Student: The target is ADL324Wp from Eremothecium, with this sequence: MPKRLRTEEYSCNQEDERSDSQVIVCNDPPCSGARISMHIYPSHVAEHHDNVCAACNKNMITERMLQLHLQELHDPFNSNKALECYEADCMQQFQTHSKRREHLITVHEYPMNARLDIVYTGYNDTTT

The starting minibinder is: SNSSLIEEIKKAARELAKKYGVSPKQVKALEKLLDKLASEPDPDVIFDKVVKLIKIFGFPPSFVKAFKLELEEIIEKELAKQ

Modelled complex:
């Protein structure tokens, strides 16, 4: 069956009413005992756990963002490296995050209100 | 190519943006990046990338939640046609 996962069971903290034979219990942060249907578990992992920083538990949501986060915040051997563009195929480097933000908005057409601090803070879909 | 799928996703984004008060400029930025996904052959990869894009682009959490559900339906219908 090539059908993709149904994700109507969206949140890690969602109330679980599913059959126990088809459920995985996820305890990886930010989950705390979430009961996830077996067939949607791969999608759940991709969204909530695949790109979580092991050092600080922040969800970077993309592989590229996790790479940058680790280089900039958690690599003691690379403290002087210039900042890199969020787009993996863009080779531009920056001395400041302010210049990186300007580049992302003007060159890559990111919206002005984009969450461009995610590399430092991670993403949390319960925040406003 | 998945050009027709991408156009369906854009239509859903525009309609939902009106409901959640998302600016036309923010939707247009999303649409430009969605066009880059038309060459992606796997609808499940498209789903994954779109969800991540709307999070990074700062769409409201209520929009993200609603759009994700609509996107799942769109992708499921596309997979059923293949």
């Amino acid at each position: 069956m090539p059908k993709r996962l149904r994700t109507e069971e969206y949140s890690c903290n969602q109330e679980d009413e599913r059959s126990d034979s088809q459920v995985i219990v996820c305890n990886d942060p930010p989950c705390s005992g979430a009961r996830i249907s077996m067939h949607i578990y791969p999608s759940h992992v991709a969204e909530h756990h695949d790109n979580v920083c092991a050092a600080c538990n922040k969800n970077m949501i993309t592989e590229r963002m996790l790479q940058l986060h680790l280089q900039e915040l958690h690599d003691p051997f690379n403290s002087n490296k210039a900042l890199e563009c969020y787009e993996a195929d863009c080779m531009q480097q920056f001395q400041t995050h302010s210049k990186r933000r300007e580049h992302l908005i003007t060159v890559h057409e990111y919206p002005m209100n984009a969450r461009l601090d995610i590399v430092y803070t991670g993403y949390n879909d319960t925040t406003t | 190519s998945n050009s027709s799928l991408i156009e369906e996703i854009k239509k859903a984004a525009r309609e939902l943006a009106k409901k959640y008060g998302v600016s036309p400029k923010q939707v247009k930025a999303l649409e430009k990046l969605l066009d880059k996904l038309a060459s992606e052959p796997d609808p499940d990869v498209i789903f994954d990338k779109v969800v991540k894009l709307i999070k990074i682009f700062g769409f409201p959490p209520s929009f993200v939640k609603a759009f994700k559900l609509e996107l799942e339906e769109i992708i499921e219908k596309e997979l059923a046609k293949q």

Tutor: All structures and binding effects here come from computed models of the complex, and none is measured.

Student: The first trial is G58N. The binder's G58 sits in a loop and only grazes target N113, A114 and R115. What does adding a side chain do?

Tutor: Predicted affinity stays about level, so the starting sequence remains the working design. The asparagine hydrogen-bonds to the backbone of target N113 and to R115, and rests against A114 and R115. These bonds may only repay the cost of taking polar groups out of water.

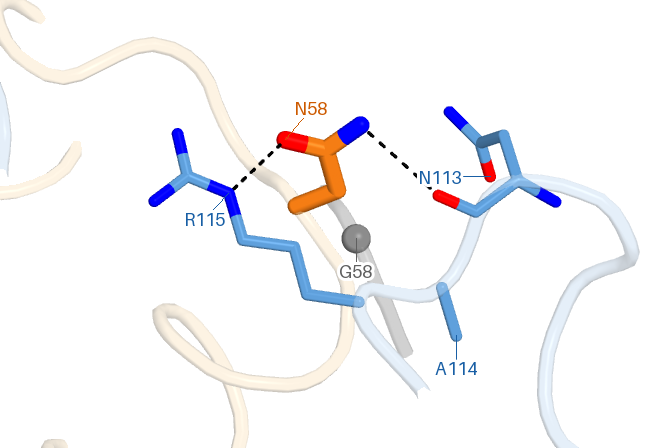
G58N beside target N113, A114 and R115, with the old side chain in gray, the new one in orange and target residues in blue. The close-ups each come from a single predicted structure, whose polar contacts are dashed; a bond that most other predictions lack is treated as absent in the text.

Student: What about P61W? That proline, in the binder's fourth helix, lies against target D125 and T127.

Tutor: This is predicted to be harmful, and we keep the proline. The model no longer places the binder with confidence, so there are no reliable new contacts to describe. Tryptophan's double ring may be too bulky for the spot.

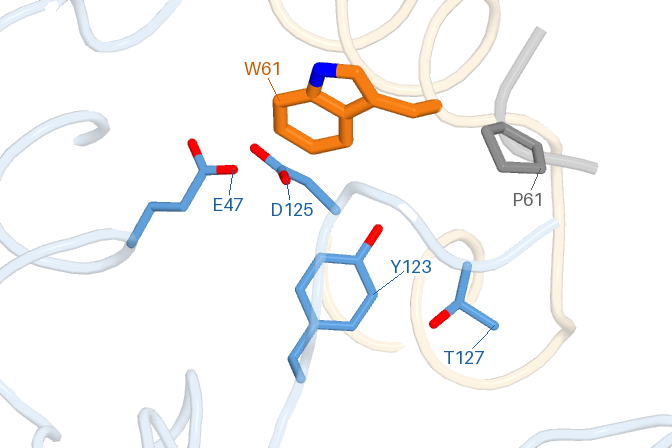
P61W with target E47, Y123, D125 and T127.

Student: In the binder's third helix, F47 makes only faint contact with target S43. How does F47R fare?

Tutor: The mutant is predicted to bind more tightly and becomes the working design. The arginine forms a hydrogen bond to target S43. Phenylalanine has no polar group to offer a serine hydroxyl, so a side chain that does is probably a better match.

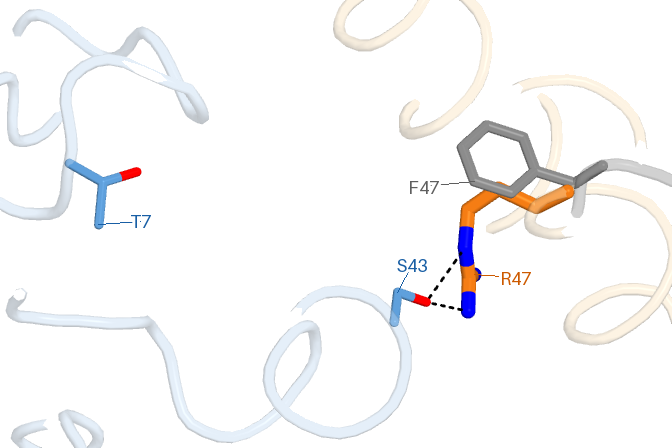
F47R with target T7 and S43.

Student: Suppose we try P61I. In the working design, the binder's proline leans on target T127.

Tutor: The swap is predicted to be harmless but brings no gain, so it is not kept. The isoleucine touches both D125 and T127 of the target. It seems this site can take a moderately sized side chain more easily than tryptophan.

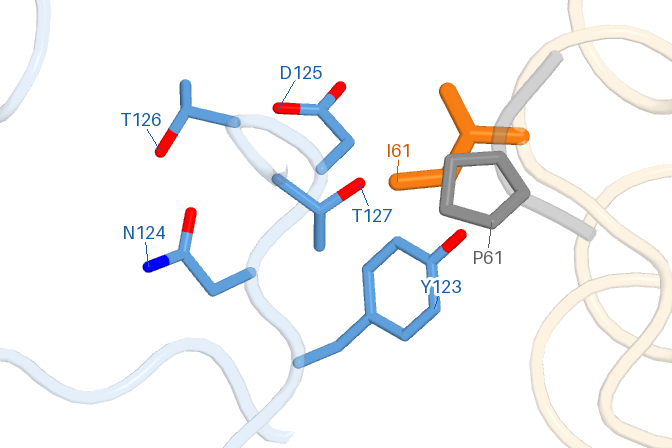
P61I alongside the target stretch from Y123 to T127.

Student: E78, in the binder's fourth helix, has no consistent contact with the target. What happens with E78A?

Tutor: Predicted binding hardly moves, and the glutamate stays. Alanine finds no partner either. It suits a helix well, but at this distance from the target there is probably little for it to affect.

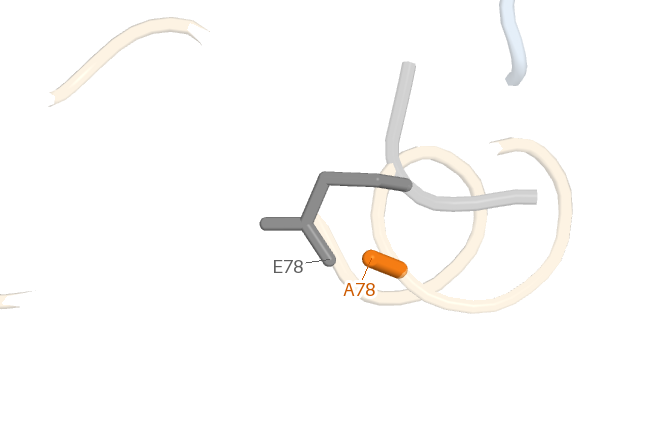
E78A, with no target residue near enough to draw.

Student: E76R reverses a charge in the same binder helix, where the glutamate just brushes target H39. What is the result?

Tutor: It is predicted to be neutral, leaving the working design as it is. The arginine makes no lasting contact, and binder P61 loses its touch on target T127. Neither charge appears to matter much at this fringe of the interface.

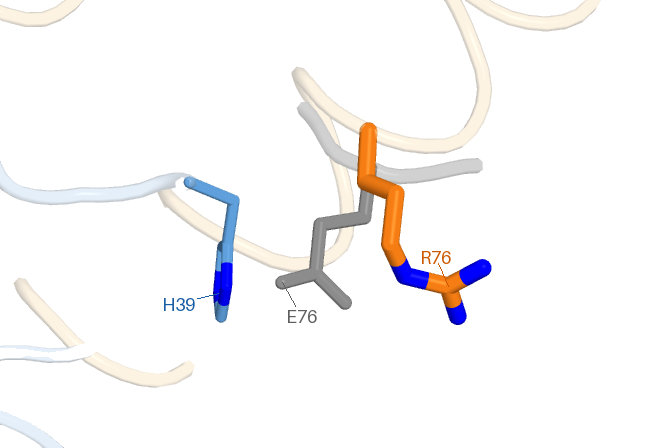
E76R near target H39.

Student: The binder's second helix carries K25, which has no regular partner on the target. What does K25Q do?

Tutor: Predicted affinity increases by a large margin, and the mutation joins F47R in the working design. The glutamine settles against target P111 and hydrogen-bonds to the backbone of M112. Its neighbor, binder Q26, also gains close contact with target N113. A neutral amide can both donate and accept hydrogen bonds, which suits an exposed loop backbone, and it likely helps anchor this helix to the loop.

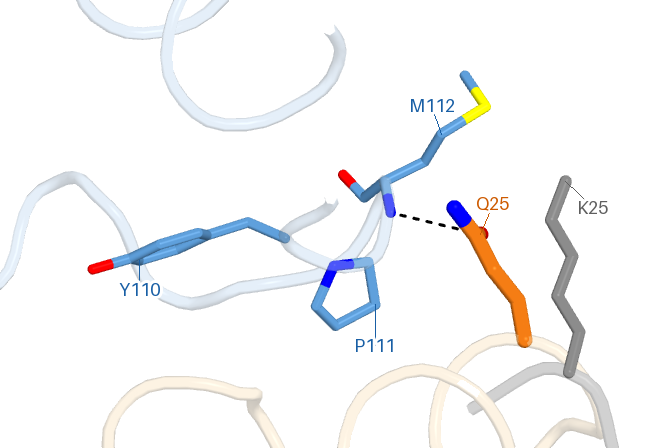
K25Q with target Y110, P111 and M112.

Student: The binder's F57, in the third helix, presses against target Y110 and P111. How does F57M compare?

Tutor: It is predicted to diminish binding severely, so F57 is retained. No trustworthy arrangement of the complex emerges. Methionine is hydrophobic too, but it is flexible and lacks a flat face. The likely lesson is that the target's tyrosine and proline rings favor an aromatic partner.

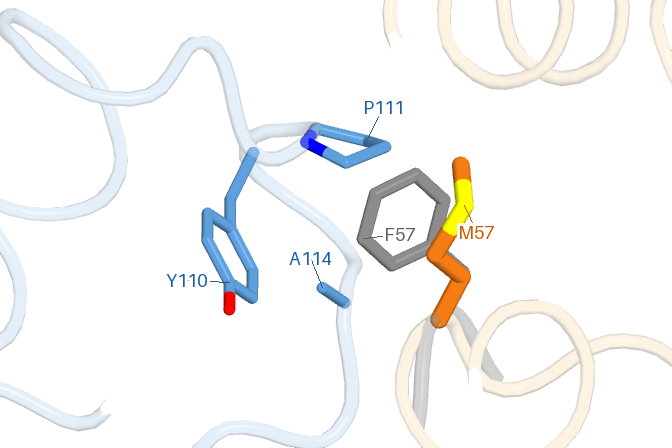
F57M with target Y110, P111 and A114.

Student: And Q25Y? The binder's glutamine currently touches target P111 and bonds to the M112 backbone.

Tutor: That version is predicted to bind more weakly, and the glutamine stays. Tyrosine holds neither contact, and binder V51 also loses contact with target E47. Like the original lysine, it fails to engage the loop, which suggests that glutamine's particular reach and amide group matter more than simply having a polar tip.

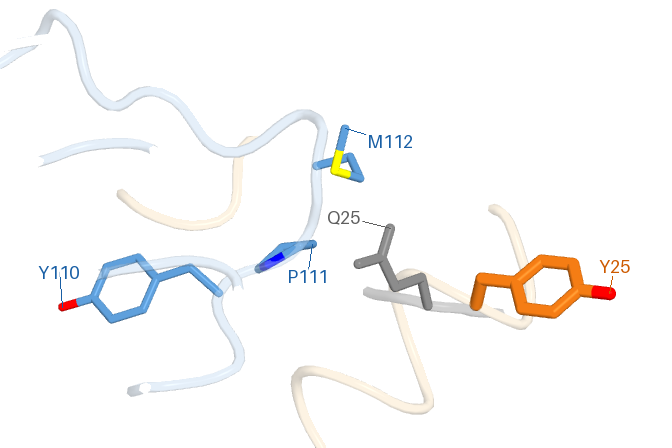
Q25Y with target Y110, P111 and M112.

Student: The binder's R47 hydrogen-bonds to target S43. What comes of R47Y?

Tutor: Predicted affinity is much the same, so arginine is kept. The tyrosine lies against target I40 and S43, and the binder shifts position. Binder D44 now touches and hydrogen-bonds to target H39, and binder E72 meets target I40, while binder V51 parts from target E47. One set of contacts seems to be traded for another of similar worth. Both arginine and tyrosine have a polar end that phenylalanine lacks, though they sit differently.

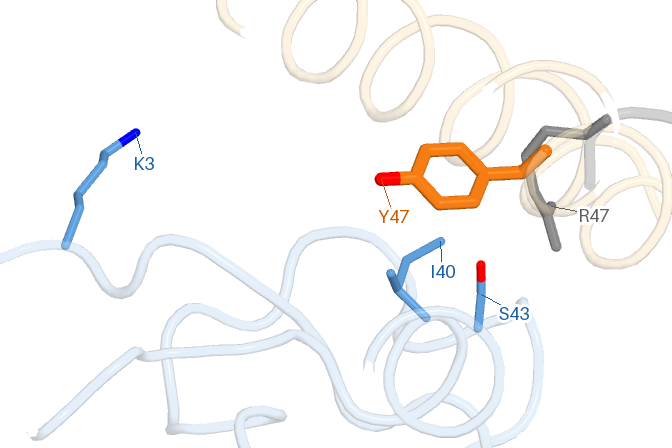
R47Y with target K3, I40 and S43.

Student: In the working design, E72 of the binder's fourth helix only skims target I40. What about E72S?

Tutor: The mutation is predicted to be harmless, with no advantage to carry forward. Serine has no stable target contact, and binder P61 slips off target T127. The glutamate's glancing touch on a hydrophobic residue was probably worth little.

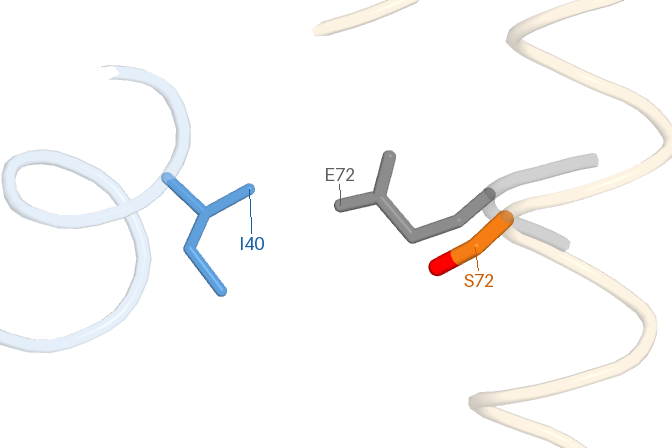
E72S near target I40.

Student: How about P61T, replacing the binder proline that rests on target D125 and T127?

Tutor: There is no appreciable change in predicted binding, and proline remains. Threonine hydrogen-bonds to target D125, while binder K52 gains a hydrogen bond to the backbone of target A46. Proline, isoleucine and threonine all fare alike, so modest size appears to count for more here than polarity.

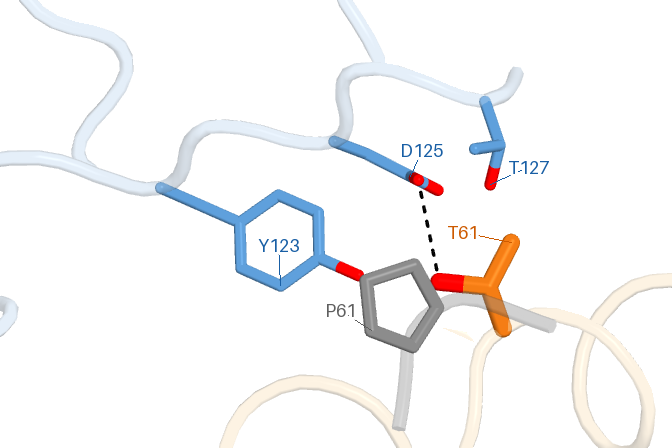
P61T with target Y123, D125 and T127.

Student: The binder's I56, in the third helix, nestles against target I61 and Y110, and its backbone hydrogen-bonds to that of target R115. What does I56Y do?

Tutor: It is predicted to be very harmful, and I56 stays. The model cannot settle on a dependable position for the binder. Isoleucine appears to occupy a snug hydrophobic site, where a long, rigid ring with a hydroxyl would probably not fit.

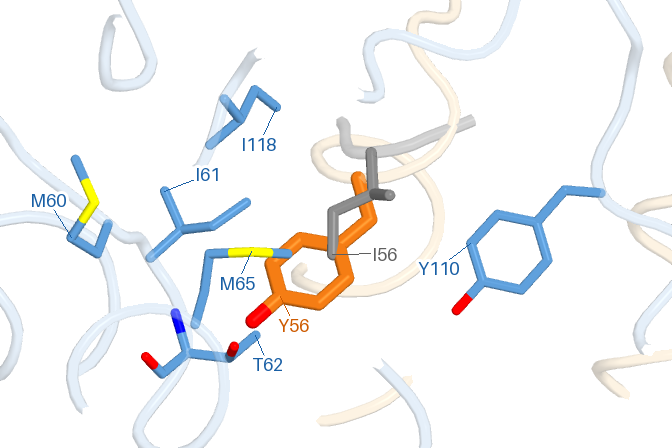
I56Y overlaid on the working design's pose, with target M60, I61, T62, M65, Y110 and I118.

Student: Then what about I56V, which shortens that same binder side chain next to target I61 and Y110?

Tutor: Predicted affinity decreases, though less than with tyrosine, and we again keep isoleucine. Valine preserves the backbone bond to target R115 but no longer reaches target I61 or Y110. Elsewhere, binder K52 gains a bond to the target's A46 backbone, and binder P61 loses target T127. Valine presumably underfills a site that tyrosine overfills.

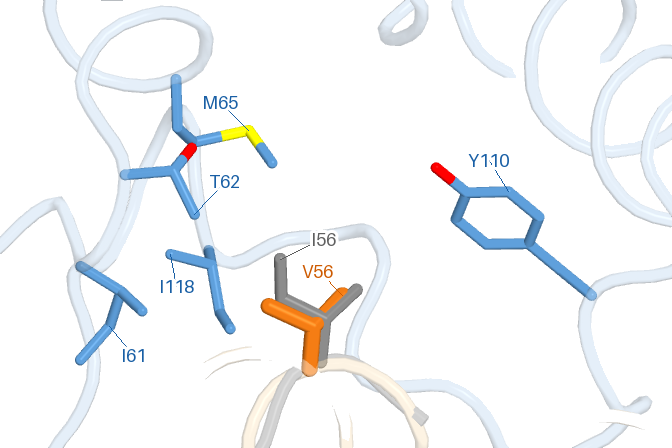
I56V with target I61, T62, M65, Y110 and I118.

Student: What happens with E72A, at the binder glutamate that lightly touches target I40?

Tutor: Its predicted effect is negligible, so the working design is unchanged. Alanine makes no persistent contact, although binder K52 picks up the hydrogen bond to the target's A46 backbone. Together with the serine result, this suggests that the glutamate contributes little.

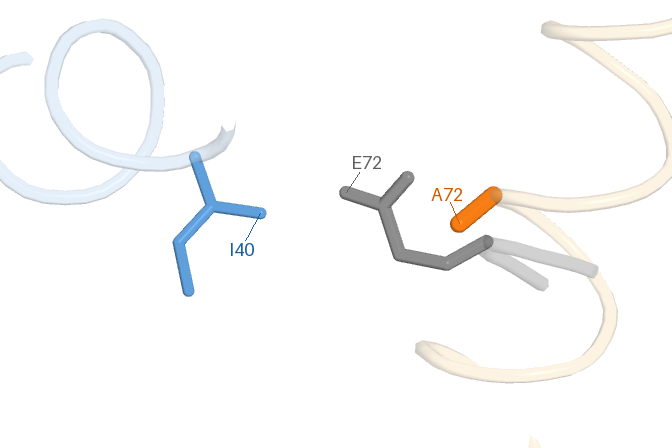
E72A near target I40.

Student: L53, in the binder's third helix, has no settled contact with the target. How does L53K turn out?

Tutor: It is predicted to boost binding and is taken into the working design. The lysine forms a salt bridge with target E87, while binder V51 loses contact with target E47. A long, positively charged side chain can reach an acidic group that leucine could not use, which probably outweighs the lost contact.

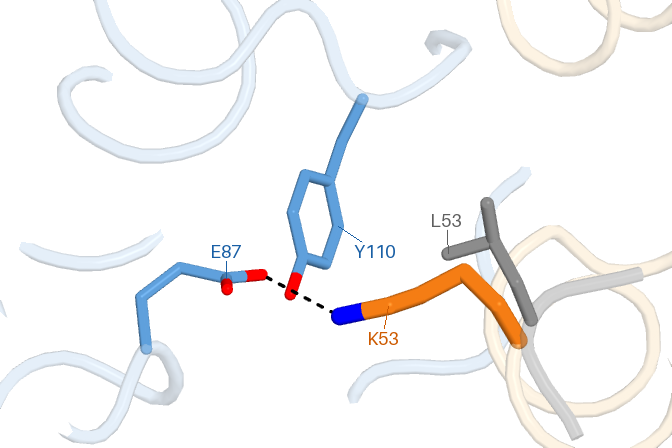
L53K with target E87 and Y110.

Student: Which design comes out best overall?

Tutor: The one carrying K25Q/F47R/L53K. It is predicted to bind far more tightly than the starting design, and its interface is modelled with confidence. Its sequence is: SNSSLIEEIKKAARELAKKYGVSPQQVKALEKLLDKLASEPDPDVIRDKVVKKIKIFGFPPSFVKAFKLELEEIIEKELAKQ

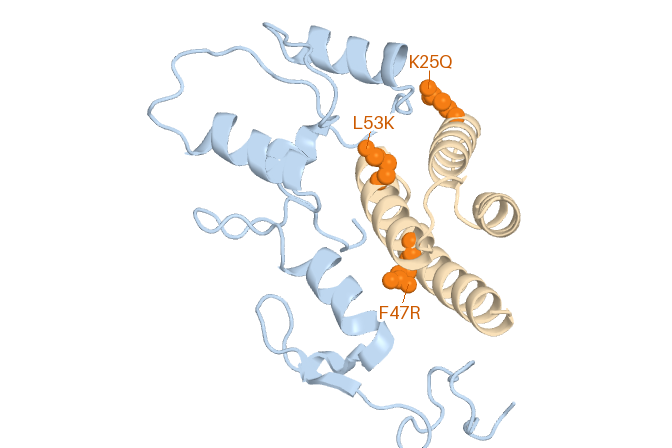
The whole final complex, with the target in pale blue, the binder in pale orange and the side chains that differ from the start as orange spheres.

Student: So what does this target want from a binder?

Tutor: The predictions favor a closely fitted hydrophobic center surrounded by well-placed polar groups. At that center, the binder needs isoleucine at position 56, against target I61 and with its backbone bonded to target R115, and phenylalanine at 57, against target Y110 and P111.

From the second helix, they favor glutamine at 25, which meets target P111 and the M112 backbone and brings the largest predicted gain. Nearby, binder Q26 bonds to target N113, and binder A29 touches target P111. In the third helix, they favor lysine at 53 for target E87, and arginine at 47 for target S43, with tyrosine a comparable alternative.

The final model also pairs binder K32 with target E109, and binder K55 and K68 with target E47, so positive charges face the target's glutamates. Binder D48 bonds to target S43, and binder K52 to the target's A46 backbone. None of these was mutated, so their individual worth is untested.

The substitutions tried at binder positions 58, 72, 76 and 78 make little predicted difference, even where they add hydrogen bonds, and position 61 accepts proline, isoleucine or threonine. What the predictions advise against is tryptophan at 61, tyrosine or the original lysine at 25, enlarging or trimming I56, and giving up the aromatic ring of F57.